User: The target is a C2H2-type domain-containing protein.

Target sequence: MPWDCGIDGCGETFDDVEPAIIHQATEHERRECKVCGTIVPDGYLSIRHVFTEHSRAEYVRAYSASSEDVREREDLLEEIGSVANMEQIATELKR

Starting minibinder: NLLEELRDRKQEKALEKLSRKALKKEYGDAKVVNIMIFPSEDGKSFDILIWYKRGGDNRQIVLWVPKGSNSVDLSKVPEEVTN

Folding the sequences together gives this model.
Amino acid sequence: MPWDCGIDGCGETFDDVEPAIIHQATEHERRECKVCGTIVPDGYLSIRHVFTEHSRAEYVRAYSASSEDVREREDLLEEIGSVANMEQIATELKR
Amino acid sequence: NLLEELRDRKQEKALEKLSRKALKKEYGDAKVVNIMIFPSEDGKSFDILIWYKRGGDNRQIVLWVPKGSNSVDLSKVPEEVTN
């Protein structure tokens, strides 16, 4: 199943999720978290930061998010979290 | 699974109505901006997020209730001003 990068209309596709996340972190500019100001890699890792470090209420308020936005992000995190090798991603980003 | 998700969506809609009723009971002059209900991380409850205007302020209430709850009680839950 191909994975698509949606950052800024990129549209690049990947056969596996890990290369897609690595692409997002290395080929796109980093993003400031609107809740805390931390500069994080864009894409999946930005979403992961927000939802692991902050509450739903904090996310909704800072991002003017809808309930659909929250559900979509949480579904994405669950889907990717179930298949992604995060140790592999961390290793590749340190190279 | 799909069946559990459908059950949750049905309960979430019911809790939204109960939350509107509870807000009117506790703060009759509140004007609702939004109410969001989500399954809690423990899988056994729902988080309830309520945003409203009252007394010239934007306010929120955050609480949780067990799954299957048929009432929402805001009498002991603090308001937070969010202006």

All structures and changes in binding here are computed by a model, not measured.

The first variant is Glu41Tyr, at a binder loop position where the glutamate has no steady contact with the target. What happens?

Model: It is a far better predicted binder and becomes the template for the next mutation. Tyr41 lies against the target's Arg56 and Glu74 and hydrogen bonds to both. The gain may come from adding a ring, from removing a negative charge near Glu74, or both.

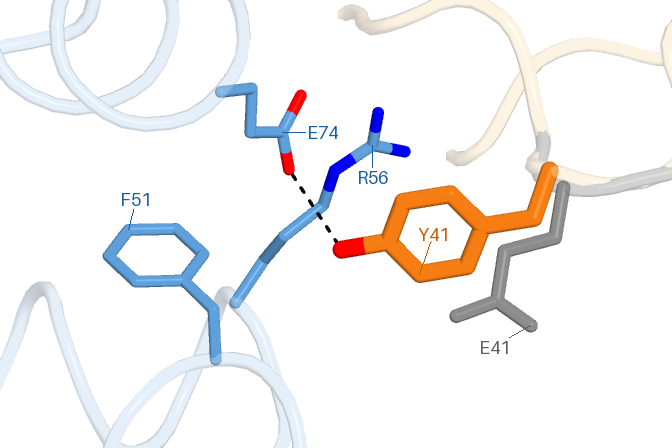
Glu41Tyr with target Phe51, Arg56 and Glu74, the old side chain in gray, the new one in orange and target residues in blue. These views use one predicted model apiece and draw its polar contacts as dashes; the text follows the consensus of the predictions, so the two can differ.

User: Binder Thr82, also in a loop, rests against target Arg61. What does Thr82Ile do?

Model: The mutation is predicted to be very harmful, so the template keeps threonine. The binder can no longer be placed reliably on the target. A small polar residue may suit the surroundings of Arg61 better than a purely hydrophobic one.

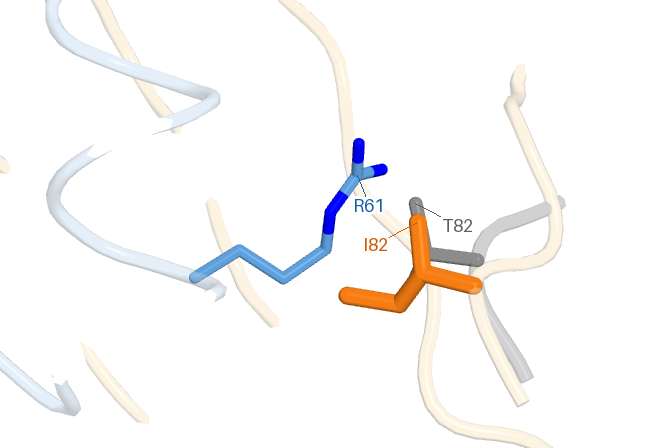
Thr82Ile, shown with target Arg61.

User: And Tyr41Asp, replacing the tyrosine that packs and hydrogen bonds with target Arg56 and Glu74?

Model: That gives a much poorer predicted binder, and Tyr41 stays. Aspartate only grazes Arg56 and has no contact with Glu74. Both acidic residues fare badly here, which suggests repulsion from Glu74.

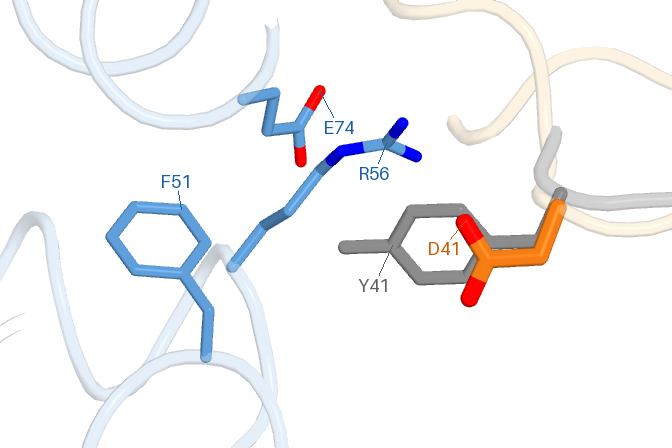
Tyr41Asp with target Phe51, Arg56 and Glu74.

User: Trp51, on the binder's second strand, covers Ala57 and Val60 of a target helix. How does Trp51Phe fare?

Model: It is predicted to be helpful and joins the template. Phe51 keeps both contacts and also packs against target Arg61. The smaller ring probably sits more comfortably along the helix while still covering its hydrophobic patch.

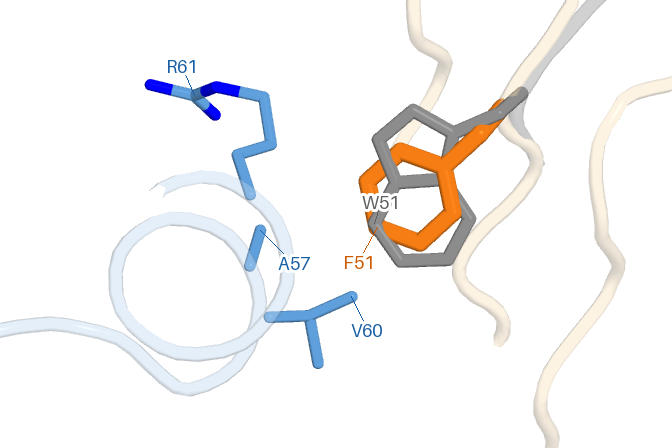
Trp51Phe with target Ala57, Val60 and Arg61.

User: What about Phe51Val, changing the ring that now lies on target Ala57, Val60 and Arg61?

Model: This variant is a far poorer predicted binder and is set aside. It has no dependable bound arrangement. Valine is hydrophobic too, but is likely too short to span the patch.

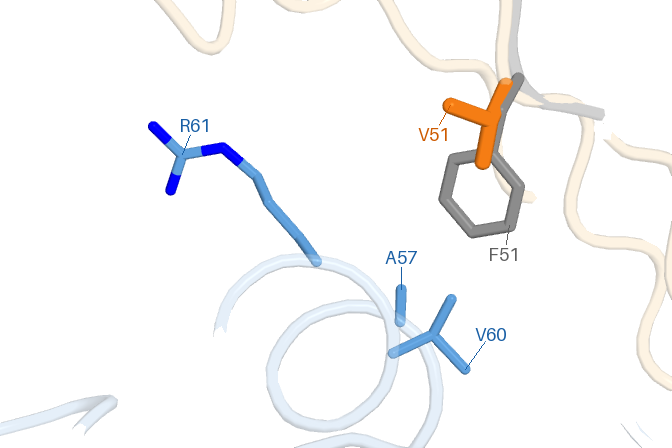
Phe51Val beside target Ala57, Val60 and Arg61.

User: Met36Lys + Ile37Tyr alters the binder's first strand. Met36 touches target Val60, Ser66 and Ser67, and Ile37 makes a backbone hydrogen bond to target Arg71. What is the result?

Model: Together they are predicted to do great harm, and neither is kept. The binder's placement becomes uncertain. Lysine may bring an unwelcome charge against Val60, though this pair alone cannot show which mutation is responsible.

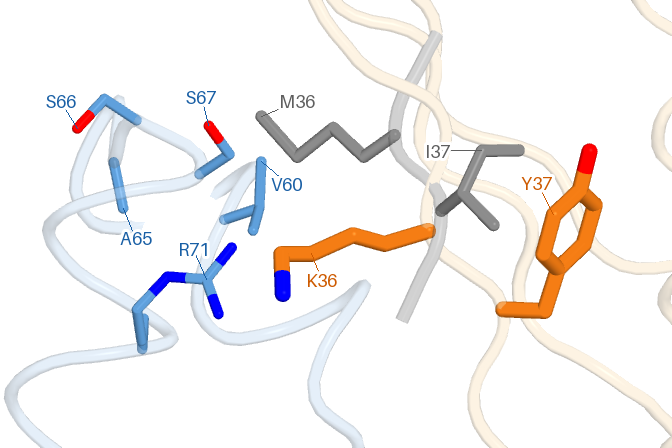
Met36Lys + Ile37Tyr with target Val60, Ala65, Ser66, Ser67 and Arg71.

User: How about Ile37Glu + Ser40Gln? Ile37 has that backbone bond to target Arg71, while the binder's loop residue Ser40 just brushes target Arg56.

Model: The result is a much poorer predicted binder, leaving the template unchanged. No trustworthy complex emerges. Neither old side chain has much contact with the target, so the contacts do not explain the loss.

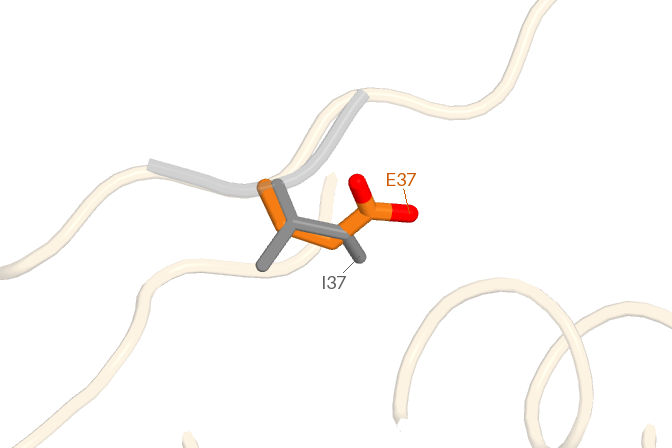
Ile37Glu, with the variant laid onto the template's pose and no target residue near enough to draw.

User: Binder Phe38 nestles among target Arg56, Ser67, Val70 and Arg71, and Asp47, on the binder's second strand, forms a salt bridge with Arg56. What comes of Phe38Asp + Asp47Glu?

Model: The pair is predicted to be very harmful and is dropped. The binder docks differently: Asp38 takes over the salt bridge to Arg56, while Glu47 hydrogen bonds to target Ser55 and touches Ala57. Losing the well-packed ring is a plausible cause, but the two mutations are not separated here.

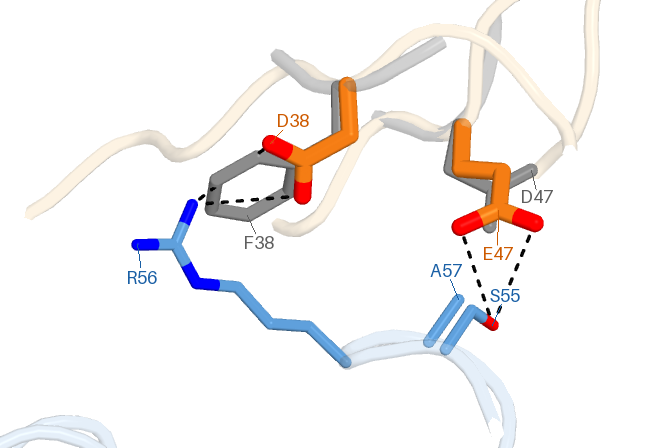
Phe38Asp + Asp47Glu with target Ser55, Arg56 and Ala57, the old binder laid onto the new pose.

User: Ile37Leu + Asp47Asn involves the backbone bond to target Arg71 and the salt bridge to target Arg56. How does it compare?

Model: It is a far poorer predicted binder than the template, which stands. The model cannot settle on how it docks. Neutral asparagine cannot form a salt bridge, which could account for the loss, although leucine may contribute.

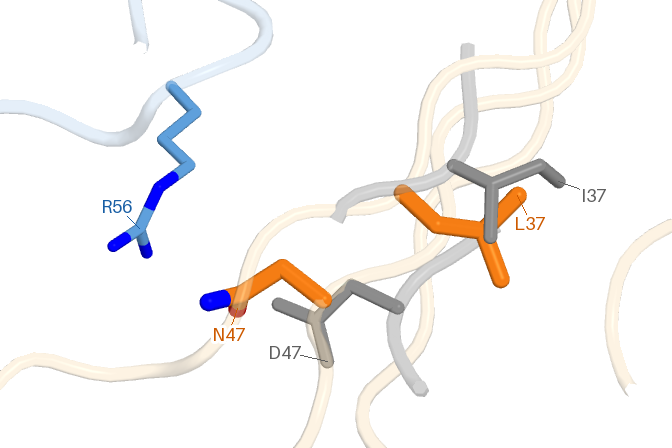
Ile37Leu + Asp47Asn, shown with target Arg56.

User: On the binder's third strand, Gln60 hydrogen bonds to target Arg61. What does Gln60Leu do?

Model: It is predicted to be highly harmful, so glutamine stays. Leu60 makes only glancing contact with target Ala57, and binder Phe51 loses its packing on that residue. Leucine's side chain cannot hydrogen bond, so a polar link to Arg61 probably helps seat this part of the sheet.

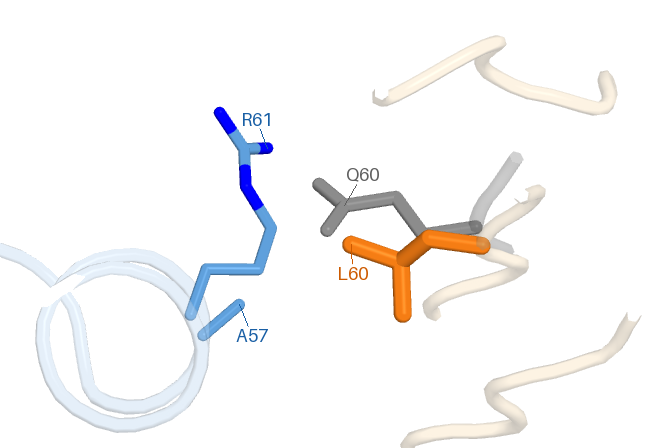
Gln60Leu with target Ala57 and Arg61.

User: What about Ile37Arg, at the position with the backbone bond to target Arg71?

Model: A much poorer predicted binder results, and it is not carried forward. Its position on the target is unresolved. A backbone bond needs no particular side chain, so the cause may be indirect, such as a long, charged residue disturbing the strand's surroundings.

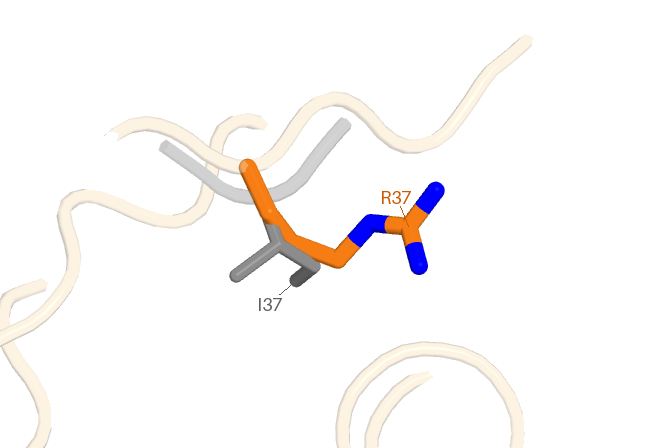
Ile37Arg laid onto the template's pose, with no target residue close enough to show.

User: Ser40Lys + Phe51Ala replaces the serine that skims target Arg56 and the ring on target Ala57, Val60 and Arg61. What is predicted?

Model: The combination is predicted to be very harmful and is discarded. There is no reliable structure to inspect. Alanine presumably leaves the hydrophobic patch uncovered, and lysine adds positive charge near Arg56, so either could matter.

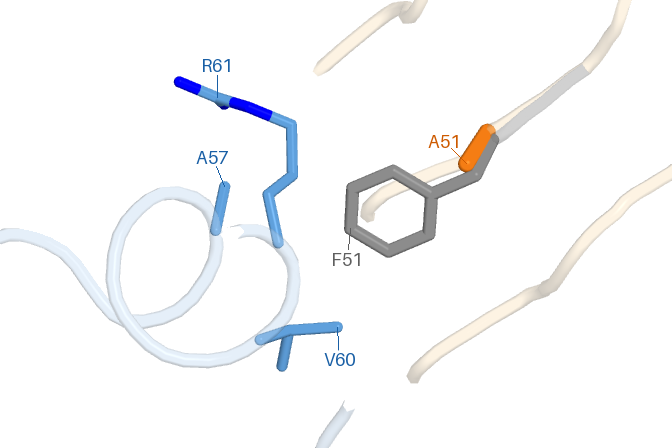
Phe51Ala with target Ala57, Val60 and Arg61, the variant laid onto the template's pose.

User: And Ile37Tyr by itself, again where the backbone bonds to target Arg71?

Model: Alone, it still makes a far poorer predicted binder, so the template holds. The backbone bond survives, but the binder shifts. Its Pro39 loses a backbone hydrogen bond to target Arg56, its Tyr41 loses the hydrogen bond to target Glu74, and its Arg9 moves away from the like-charged target Arg71. Extra bulk at position 37 seems to disturb how neighboring residues meet the target.

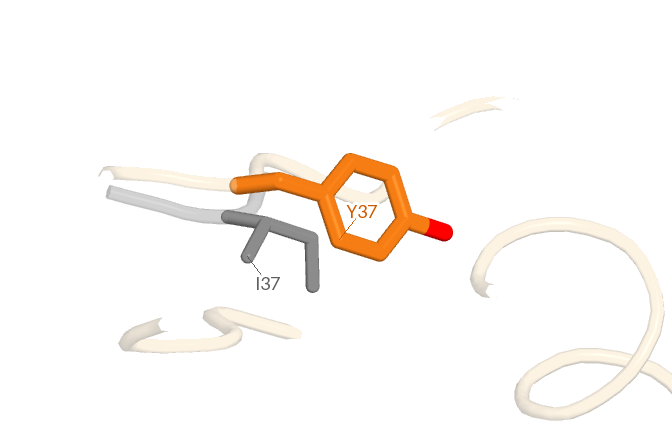
Ile37Tyr, with no target residue within drawing distance.

User: Binder Met36 fits against target Val60, Ser66 and Ser67. How does Met36Trp turn out?

Model: The predicted harm is large, and methionine is retained. No convincing docked arrangement appears. A broad, rigid ring probably cannot fit where the slender, flexible methionine does.

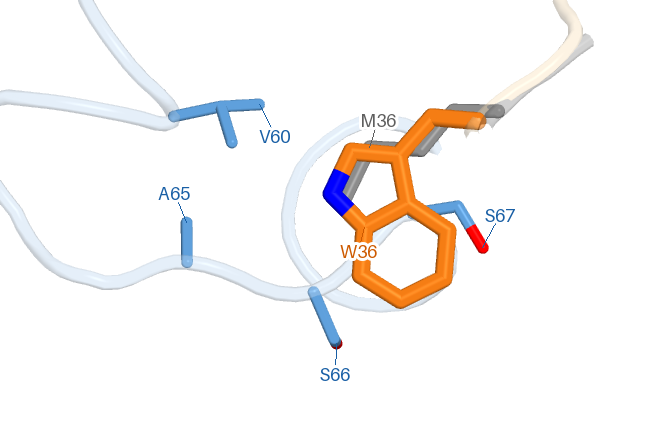
Met36Trp with target Val60, Ala65, Ser66 and Ser67.

User: What of Pro39Ala + Phe51Glu? Pro39 has the backbone bond to target Arg56, and Phe51 covers target Ala57, Val60 and Arg61.

Model: This is a much poorer predicted binder, and neither mutation is adopted. How it would sit on the target is unclear. Glutamate likely suits the hydrophobic patch badly, and losing proline may loosen the backbone, but their shares are unknown.

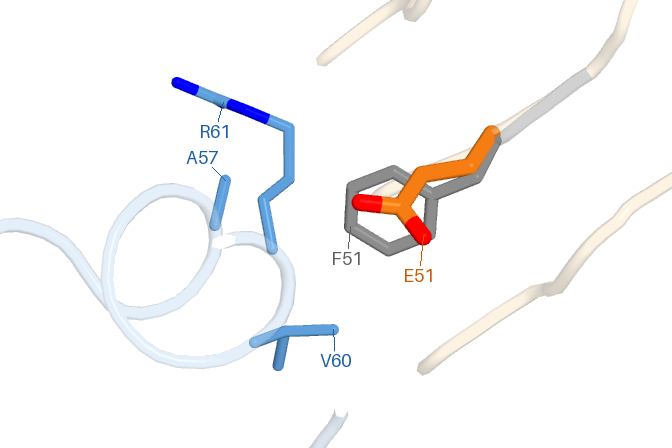
Phe51Glu beside target Ala57, Val60 and Arg61, with the variant placed on the template's pose.

User: Val62, on the binder's third strand, only just reaches target Ala57. What happens with Val62Trp?

Model: It is predicted to be strongly harmful, so valine remains. The modelled complex is too uncertain to read contacts from. There may simply be too little room for tryptophan beside the target helix.

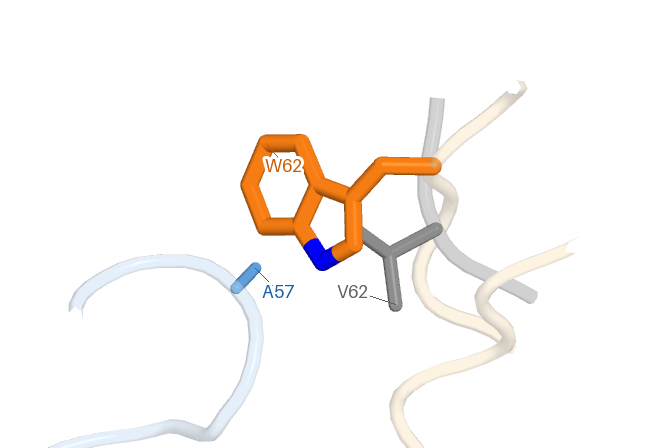
Val62Trp, shown with target Ala57.

User: Ile37Ala + Asp47Glu changes the residues with the backbone bond to target Arg71 and the salt bridge to target Arg56. How does it fare?

Model: It is a better predicted binder and becomes the template. Glu47 keeps the salt bridge, while Ala37 only lightly touches Arg71. The longer acid may reach Arg56 more easily, or alanine may relieve crowding, but neither can be credited alone. Since Glu47 is acceptable here, Phe38Asp looks the likelier cause of the earlier loss with Phe38Asp + Asp47Glu.

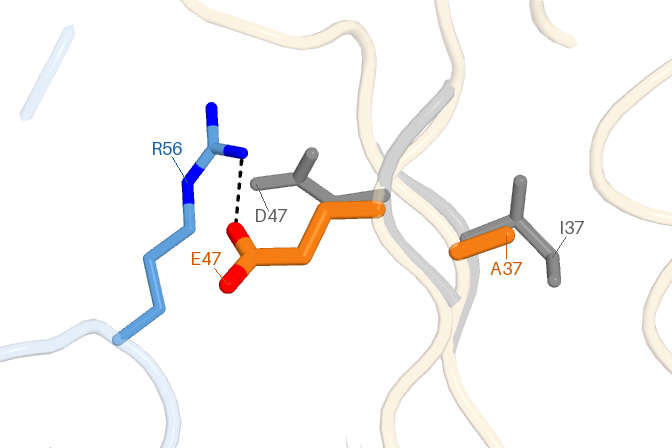
Ile37Ala + Asp47Glu with target Arg56.

User: What does Met36Ile do, where methionine meets target Val60, Ser66 and Ser67?

Model: It yields a far poorer predicted binder and is not kept. Ile36 touches Val60 and Ser67 but misses Ser66. Binder Leu49 gains contact with Val60, yet binder Phe38 comes off target Arg71 and binder Phe51 off target Arg61. The shorter, branched side chain appears to change how the sheet lies, so hydrophobicity alone seems insufficient here.

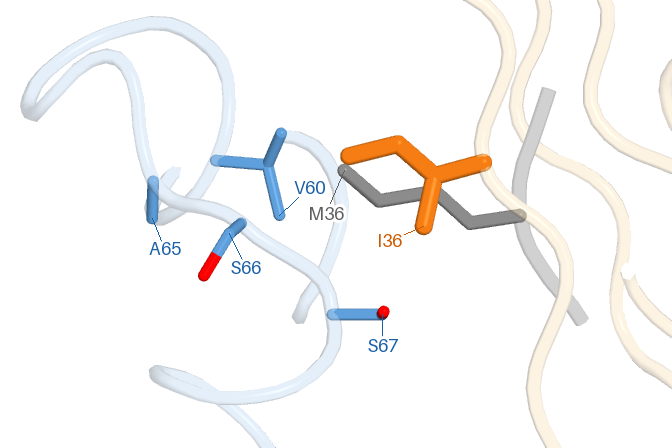
Met36Ile with target Val60, Ala65, Ser66 and Ser67.

User: In this template, Tyr41 hydrogen bonds to target Arg56 and Glu74 and leans on Arg56. What about Tyr41Phe?

Model: It is predicted to be harmless, with about the same standing as the template, which keeps tyrosine. Phe41 makes no lasting contact with the target, so the contacts do not explain the tie. Tyrosine's hydrogen bonds seem dispensable, and much of its earlier advantage may come from replacing an acid.

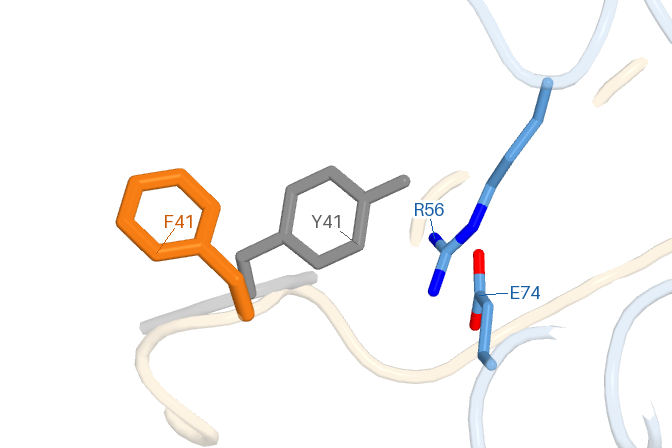
Tyr41Phe with target Arg56 and Glu74.

User: Which variant ranks highest overall?

Model: The template carrying Ile37Ala + Glu41Tyr + Asp47Glu + Trp51Phe does. It is a far better predicted binder than the starting design, and its interface is modelled with confidence.

Its sequence: NLLEELRDRKQEKALEKLSRKALKKEYGDAKVVNIMAFPSYDGKSFEILIFYKRGGDNRQIVLWVPKGSNSVDLSKVPEEVTN

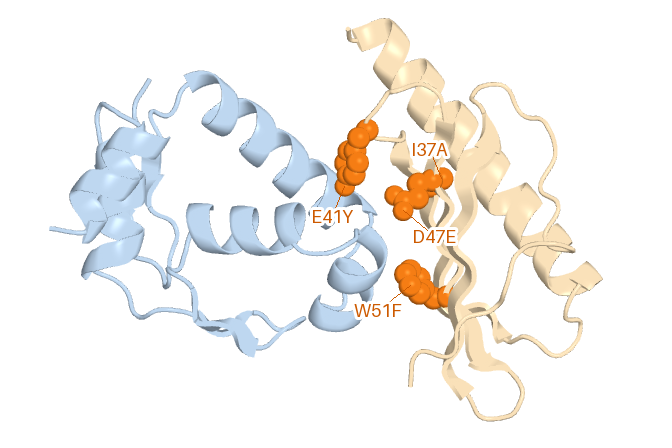
The whole final complex, with the target in pale blue, the binder in pale orange and side chains that differ from the start as orange spheres.

User: What does this target want from a binder?

Model: The predictions favor a sheet that lays closely fitting hydrophobic side chains against the target's helices. On the binder, that means a flexible methionine at 36 against target Val60, Ser66 and Ser67, and an aromatic ring at 51, preferably phenylalanine, over target Ala57, Val60 and Arg61. Binder Phe38 sits among target Arg56, Ser67, Val70 and Arg71, and binder Leu49 covers Arg56 and Ala57, though neither is varied alone.

Around this core, the favored design gives the target's arginines polar partners: an acid at 47 for Arg56, Gln60 and Thr82 for Arg61, and the unvaried Glu12 for Arg71. Binder Pro39 adds a backbone bond to Arg56. Position 41 does best with an uncharged aromatic residue, and alanine at 37 is favored in combination with Glu47.

The predictions argue against acids at binder position 41, large residues at 37 or 62, tryptophan or isoleucine at 36, small residues at 51, and hydrophobic replacements for Gln60 or Thr82.